Substitutions at the interface of a nanobody designed against NSCAC_1430

The starting design is a 113-residue nanobody that lies across a helix and a nearby strand of the UPF0102 protein NSCAC_1430, from Candidatus Nitrosacidococcus tergens. It uses its framework as well as its three complementarity-determining regions (CDRs). All structures and binding effects described here are computed, and none has been measured in a laboratory.

Target sequence: MNKNMNKGIQAEQLACDYLLAYGLSLIQRNYRCPYGEIDLIMEDRDSLIFIEVRYRTHNSFGSALESITTIKQHKIITTAQHYLHKMERIDKPCRFDAIGITPKQGGNSRIIWLVNAFQLN

Starting nanobody: DVQLVESGGGLVQPGGSLRLSCAASESVVSLNAMAWYRQGPGEQRELVAVIGTKGYTFYADSVKGRFTISRDNAKNMVYLLMSNLRPEDTAVYYCNRRGQDPWGQGTQVTVSS

Predicted complex (target, then binder):
């Protein structure tokens, strides 16, 4: 294993593999614009899904699925709107999901998928 | 109502193999990604493997290279072939779609020398 991989890259790959197995299709990883970034952009049939991947240890104020801050939500939404405009997909249904990854001591990470983790409002 | 019936568990020595089966009522397997979970004593259920309708698979790190998930859509069955078993694989094993109610009774796997 290349020891230079960080836990964020490993968490993103784990989330991607998990969602692929559950039937989503990968469109793009790590989309960036001046307003922010989106970890994964995937598709479920006719809907675009913008995915935030969260990696948390046990001790950080609760679970890995603790609320994404209002500031972070705004950045993700603005970045998604930039993507939709740039790719001419403004009419496409979309949603925002989160994947929480919590390491288990001496074992496998716990993966929690929160559908519609936050809304455009 | 969907019913999920797990079978094939048992007592096995370390290094041994077992094949678990999951029979689902109705056509659940052909229409959904299916997963195996396990729950050790005093622990929460944890995801072991997933197989999607298109054949993509996911495995927890602790079982990669040792376990193989498969499906038979015509028989509405999901399988977990477990090889090179270790004592830490001891658990009740469940099949499910996305960790949702209802759960089956599970099948006990005990790895002990």
């Amino acid at each position: 294993m290349n020891k230079n991989m960080n836990k964020g890259i490993q968490a993103e790959q784990l989330a991607c593999d998990y969602l692929l197995a559950y039937g989503l299709s990968l469109i793009q990883r790590n989309y960036r614009c001046p307003y922010g970034e989106i970890d994964l952009i995937m598709e479920d049939r006719d809907s675009l899904i913008f995915i935030e991947v969260r990696y948390r240890t046990h001790n950080s104020f609760g679970s890995a699925l603790e609320s994404i801050t209002t500031i972070k939500q705004h950045k993700i939404i603005t970045t998604a709107q930039h993507y939709l405009h740039k790719m001419e997909r403004i009419d496409k249904p979309c949603r925002f999901d989160a994947i929480g990854i919590t390491p288990k001591q001496g074992g496998n990470s716990r993966i929690i998928w929160l559908v519609n983790a936050f809304q455009l409002n | 109502d969907v019913q999920l019936v797990e079978s094939g568990g048992g007592l096995v020595q370390p290094g041994g193999s077992l094949r678990l089966s999951c029979a689902a009522s109705e056509s659940v397997v052909s229409l959904n990604a299916m997963a195996w979970y396990r729950q050790g004593p005093g622990e929460q259920r944890e995801l072991v493997a997933v197989i999607g309708t298109k054949g993509y698979t996911f495995y927890a790190d602790s079982v990669k290279g040792r376990f193989t998930i498969s499906r038979d859509n015509a028989k509405n069955m999901v399988y977990l072939l477990m090889s090179n078993l270790r004592p830490e694989d001891t658990a009740v094993y469940y099949c499910n779609r996305r960790g949702q109610d209802p759960w089956g009774q599970g099948t006990q796997v005990t790895v002990s020398s």

Residues are numbered sequentially along each chain, without an antibody numbering scheme. The target helix presents Leu14, Asp17, Tyr18, Leu20, Ala21 and Tyr22, a largely nonpolar face covered by binder Ala33, Leu47, Val50, Tyr56 and Phe58. In CDR3, Arg97 makes a backbone hydrogen bond to target Tyr22, and Arg98 rests against that ring and target Trp113. The framework adds a polar border: Glu43 and Glu46 form salt bridges with target Lys104, Gln44 hydrogen-bonds to target Arg110, and Ala60, Asp61 and Ser62 gather around target Asn108. Each variant is built on, and compared with, the best design so far, called the working design.

The first substitution, F58W, enlarges a CDR2 ring that lies against target Leu14, Asp17, Tyr18 and Ile111. It is predicted to weaken affinity severely. The variant has no reliable placement on the target, so its contacts are unknown, but an indole may be too large for this space between helix and strand.

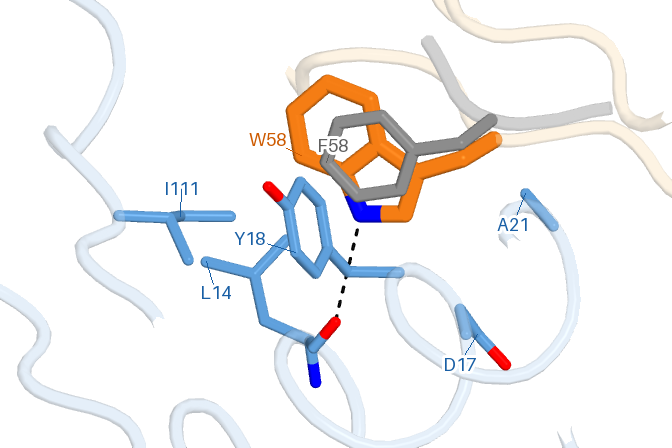
F58W beside target Leu14, Asp17, Tyr18, Ala21 and Ile111, with the old side chain in gray, the new one in orange and target residues in blue. Dashes in these pictures mark polar contacts in a single prediction; the text counts only contacts that most of the models share.

G99E puts an acidic side chain on a CDR3 glycine that has no lasting contact with the target. In the model, it likely favors complex formation, and the variant becomes the working design. Glu99 only grazes target Arg110, while binder Arg98 loses its contacts with target Tyr22 and Trp113. Attraction between opposite charges or a less flexible loop could contribute, though the contacts alone do not explain the gain.

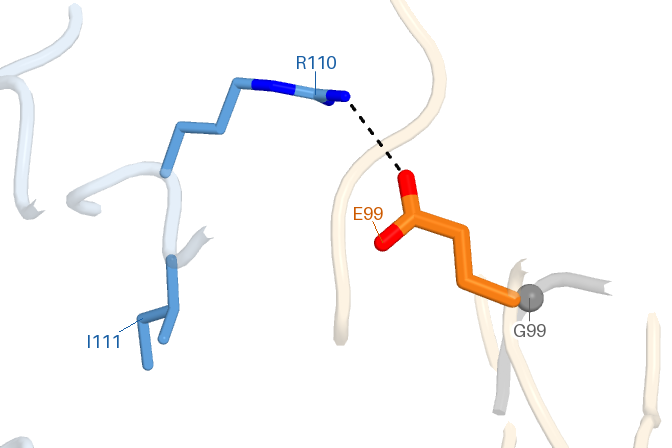
G99E with target Arg110 and Ile111.

G52Y adds an aromatic ring in CDR2, where the glycine just brushes target Ala21. The variant's computed affinity probably sinks far below that of the working design. No dependable complex emerges, which suggests that the backbone here runs too close to the helix to admit a ring.

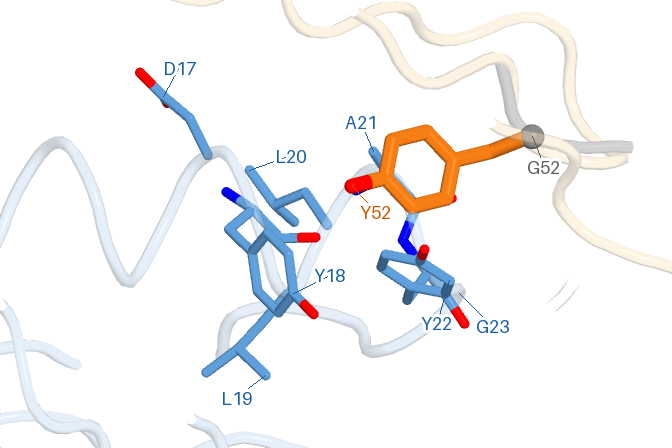
G52Y superimposed on the earlier design's pose, with target residues Asp17 through Gly23.

G52M replaces the same glycine, next to target Ala21, with a flexible, unbranched side chain. It seems from the prediction that this variant binds much less strongly than the working design. Its position on the target is unresolved, and flexibility apparently cannot make up for the added volume.

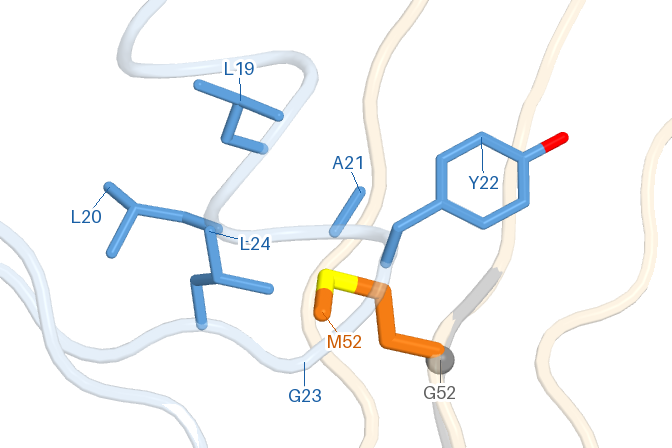
G52M laid over the earlier design's pose, with target residues Leu19 through Leu24.

F58L exchanges the ring that spans target Leu14, Asp17, Tyr18 and Ile111 for a smaller aliphatic group. A large loss of affinity is predicted, and no binding arrangement can be assigned. Leucine is still hydrophobic, so the site probably depends on the reach or flat shape of phenylalanine as well.

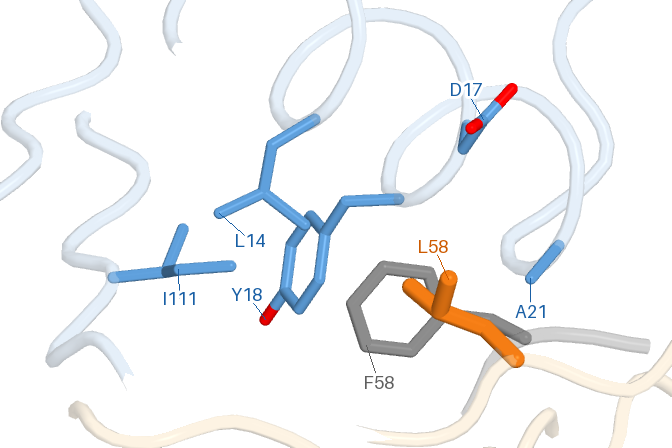
F58L among target Leu14, Asp17, Tyr18, Ala21 and Ile111.

F58Q brings a polar amide to the same patch around target Tyr18 and Ile111. By the calculation, it likely disfavors complex formation to a great degree. There is no trustworthy structure to inspect, but burying an amide among mostly nonpolar groups would cost hydration while giving up the ring's packing.

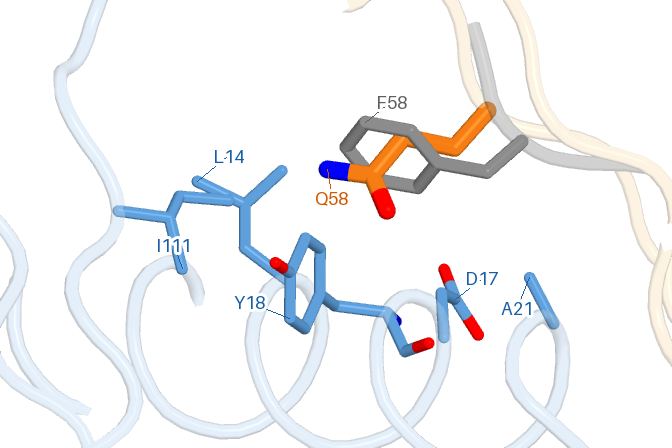
F58Q with target Leu14, Asp17, Tyr18, Ala21 and Ile111.

A35I and T57S are made together, at a CDR1 alanine lightly touching target Tyr22 and a CDR2 threonine lightly touching target Ala21. The variant's predicted affinity probably falls far below that of the working design, and its placement is uncertain. Isoleucine might crowd the tyrosine, or the loss of threonine's branching might loosen CDR2, but the two effects cannot be separated.

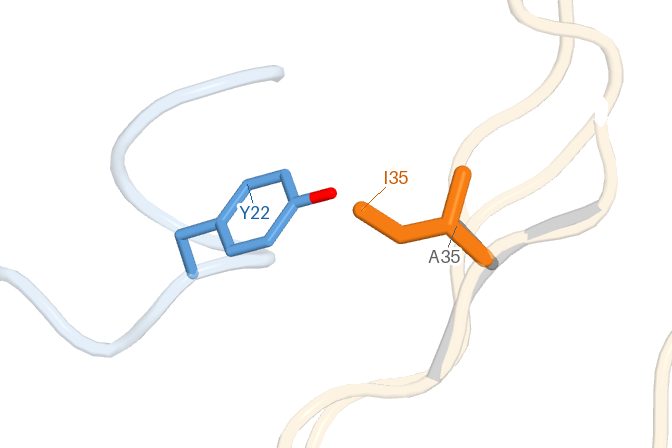
A35I superimposed on the earlier design's pose, beside target Tyr22.

A33P introduces proline in CDR1, where alanine rests on target Tyr22. The modelled variant seems to bind more strongly than the working design, and Pro33 is carried forward with Glu99. The proline meets the same tyrosine and gains no new partner. Its compact ring may fit the aromatic surface better, and its restricted backbone may help hold the loop in shape.

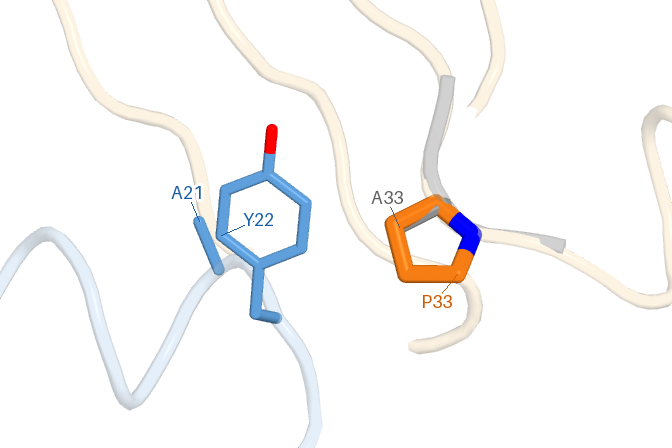
A33P with target Ala21 and Tyr22.

G52N places a short polar side chain at the glycine bordering target Ala21. It is expected to weaken affinity sharply, and it yields no credible bound structure. Since an amide fares as poorly as tyrosine and methionine, the trouble is more plausibly size, or a backbone shape that suits glycine, than polarity.

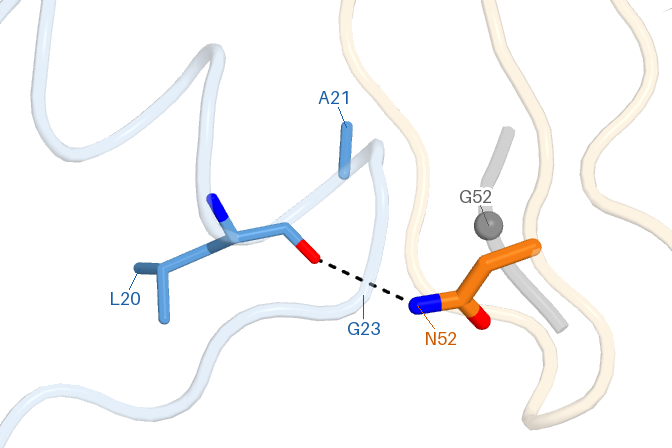
G52N near target Leu20, Ala21 and Gly23.

P33L and E99D together replace the proline on target Tyr22 and shorten the glutamate that skims target Arg110. The pair likely disfavors complex formation heavily in the model, leaving no well-defined interface. Leucine adds bulk and frees the backbone, while aspartate keeps the charge with less reach, and either could be responsible.

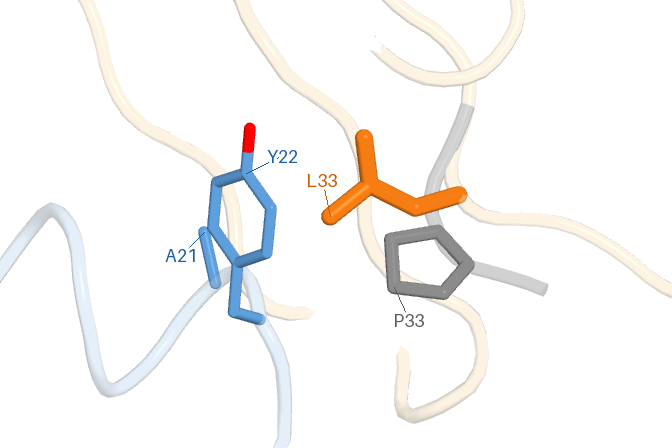
P33L beside target Ala21 and Tyr22.

F58T sets a small, branched alcohol in place of the ring contacting target Leu14, Asp17, Tyr18 and Ile111. Computed affinity probably drops far below that of the working design. The variant finds no convincing orientation, consistent with threonine being too short and too polar to bridge helix and strand.

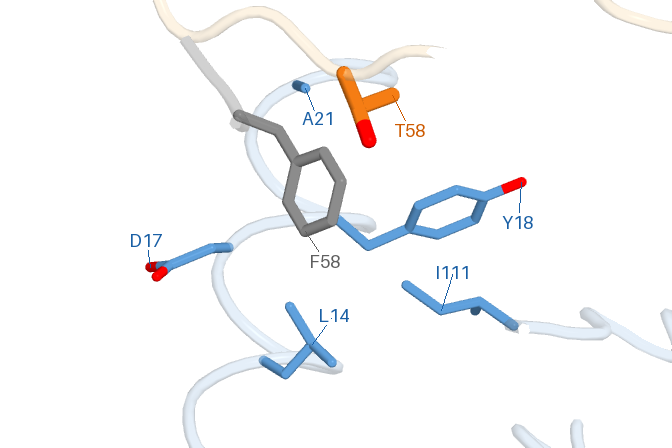
F58T among target Leu14, Asp17, Tyr18, Ala21 and Ile111.

F58L is now made with Pro33 present, again removing the ring that lies between target Leu14 and Ile111. This variant too seems, by prediction, to bind far less strongly than the working design, and its contacts cannot be read. The gain in CDR1 evidently does not offset the loss of the phenylalanine.

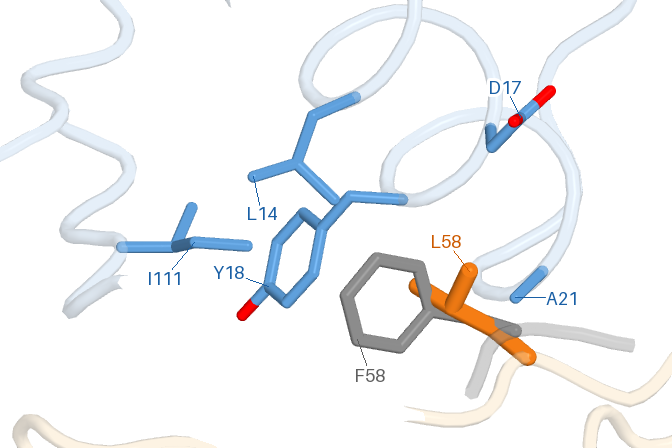
F58L in the Pro33 design, with target Leu14, Asp17, Tyr18, Ala21 and Ile111.

E99Y swaps the acid at the fringe of target Arg110 for a neutral aromatic residue. It is predicted to reduce affinity greatly, with no settled position for the binder. Lost charge is unlikely to be the whole reason, since the uncharged glycine supports a complex in the starting design, so the bulk of the ring probably matters too.

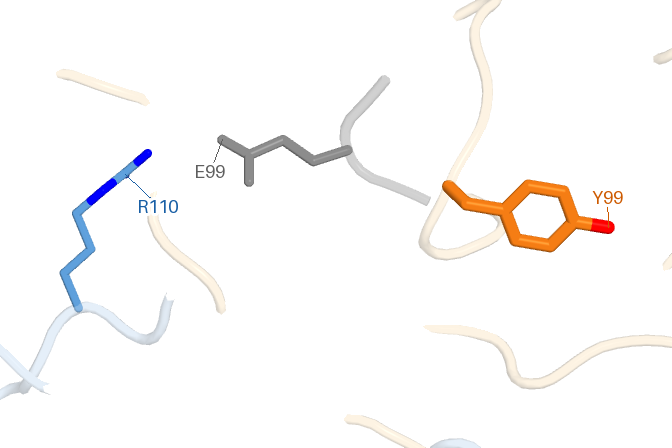
E99Y laid over the earlier design's pose, with target Arg110.

P33W puts the largest side chain where proline meets target Tyr22. According to the model, it likely works strongly against complex formation, and no reliable interface results. Although aromatic rings can stack, the acceptance of alanine and proline here points to a gap with room only for a compact residue.

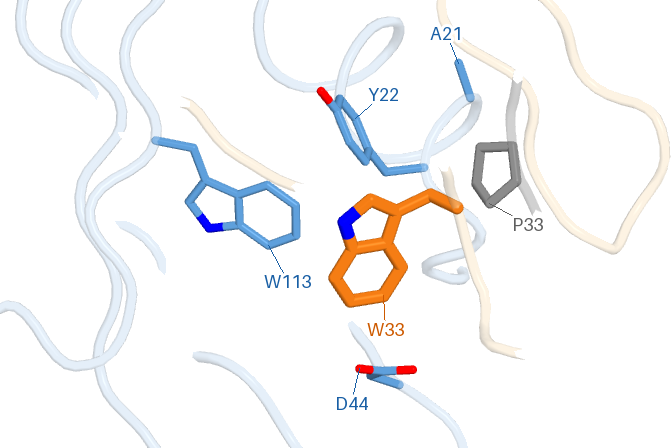
P33W with target Ala21, Tyr22, Asp44 and Trp113.

Y56F removes the hydroxyl from a CDR2 tyrosine that leans on target Leu20. The variant's predicted affinity probably sinks below that of the working design. Phe56 keeps the Leu20 contact, while at target Asn108 a hydrogen bond from binder Glu46 appears and the backbone bond from binder Asp61 disappears. The hydroxyl may help a long ring tolerate a partly exposed site, but the contacts give no clear cause.

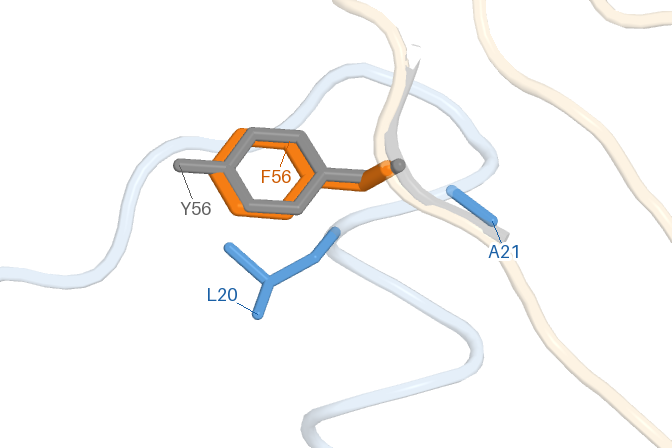
Y56F beside target Leu20 and Ala21.

G52S makes a small addition to the glycine adjoining target Ala21. The modelled variant seems to bind less strongly than the working design, though the loss is milder than with larger residues. Ser52 presses against Ala21, and their backbones share a hydrogen bond. Added contacts therefore need not improve a design, perhaps because making room for even serine strains the loop.

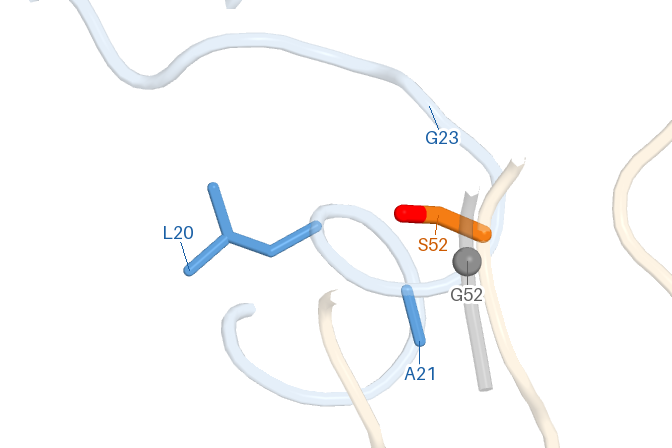
G52S near target Leu20, Ala21 and Gly23.

Y56I replaces the tyrosine on target Leu20 with a shorter, branched hydrocarbon. It is predicted to improve affinity, and Ile56 joins the working design. Isoleucine contacts both Leu20 and Ala21 of the target, suggesting a closer fit to this aliphatic patch than either ring achieves. Binder Glu46 also gains a hydrogen bond to target Asn108, but that bond accompanies the loss with Y56F and is a weak explanation by itself.

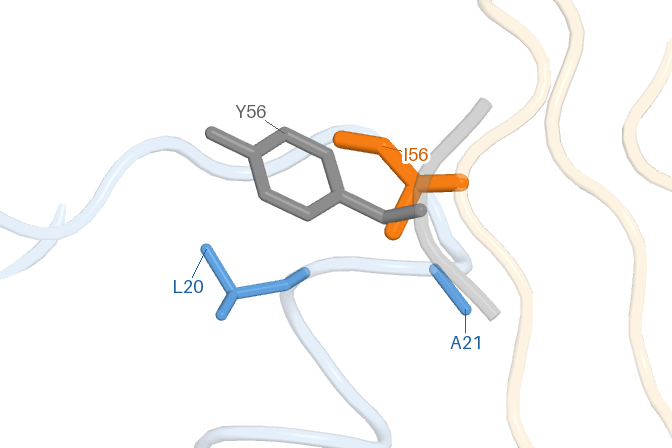
Y56I with target Leu20 and Ala21.

G52L offers a branched hydrophobic group where glycine makes glancing contact with target Ala21. The calculation indicates that it likely disfavors complex formation severely, and the binder cannot be placed with any assurance. Chemistry that suits position 56 apparently has no room at position 52, although both neighbor the same alanine.

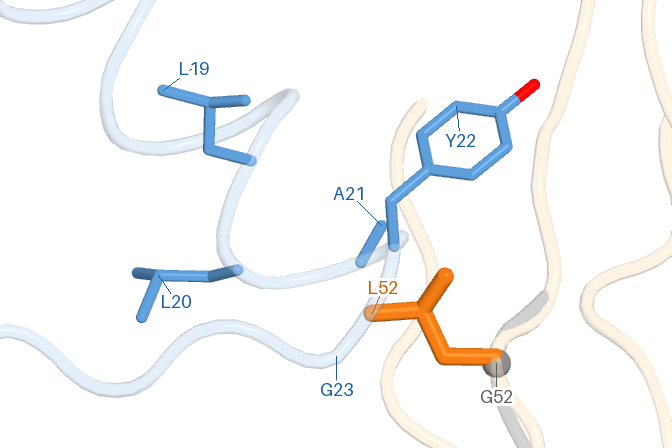
G52L superimposed on the earlier design's pose, with target residues Leu19 through Gly23.

K54R in CDR2 and Q100K in CDR3 alter two residues that have no persistent contact with the target. The variant's computed affinity probably rises above that of the working design, and both substitutions are kept. Neither new side chain engages the target steadily. Elsewhere, binder Arg98 returns to target Tyr22 and Trp113, binder Glu43 recovers a lapsed salt bridge with target Lys104, and binder Glu46 loses its bond to target Asn108. An indirect effect on loop shape or orientation is plausible, but neither substitution can be credited alone.

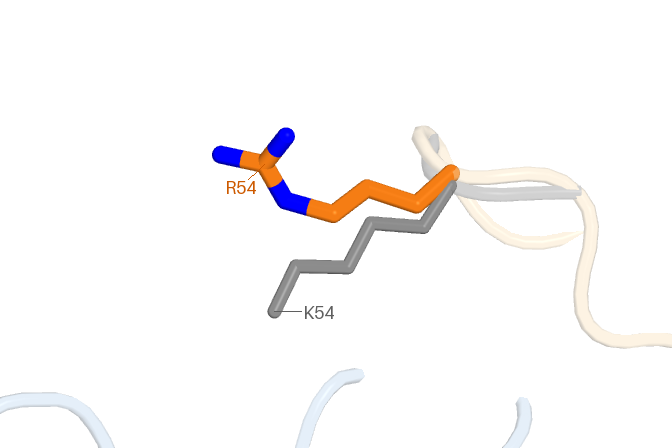
K54R, with no target residue near enough to be drawn.

This variant, carrying A33P, K54R, Y56I, G99E and Q100K, is the best design overall. It is predicted to bind far better than the starting design, although confidence in its modelled interface is only moderate.

Final nanobody: DVQLVESGGGLVQPGGSLRLSCAASESVVSLNPMAWYRQGPGEQRELVAVIGTRGITFYADSVKGRFTISRDNAKNMVYLLMSNLRPEDTAVYYCNRREKDPWGQGTQVTVSS

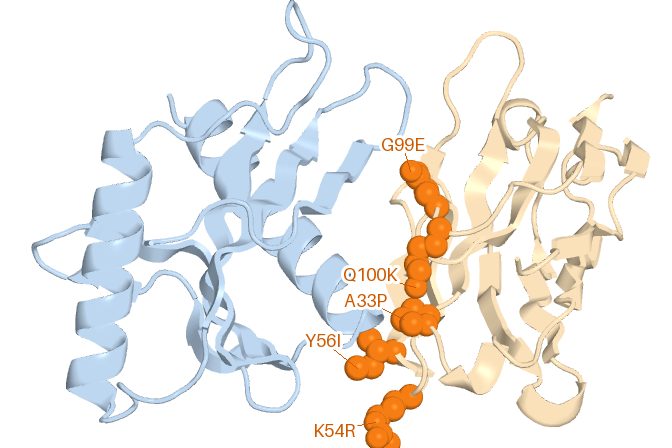
The whole final complex, with the target in pale blue, the binder in pale orange and the side chains that differ from the start as orange spheres.

For this target, the predictions favor a closely fitted nonpolar surface over the helix. Binder position 58 calls for phenylalanine against target Leu14, Asp17, Tyr18 and Ile111, since the larger, smaller and polar replacements tried all fare much worse. Position 33 prefers a compact residue on target Tyr22, with proline the best of those tried, and position 56 prefers isoleucine to an aromatic ring on target Leu20 and Ala21. Position 52 is best left as glycine, and glutamate is favored at position 99, near target Arg110.

Around these positions, the final model retains binder Leu47 and Val50 on the helix, binder Arg98 on target Tyr22 and Trp113, and framework contacts from Glu43, Gln44 and residues 60 to 62 to target Lys104, Arg110 and Asn108, respectively. None of these is tested by substitution. The predictions argue most strongly against replacing Phe58 and against adding bulk at binder positions 33, 52 and 99, where a larger side chain appears to cost more than any new contact can return.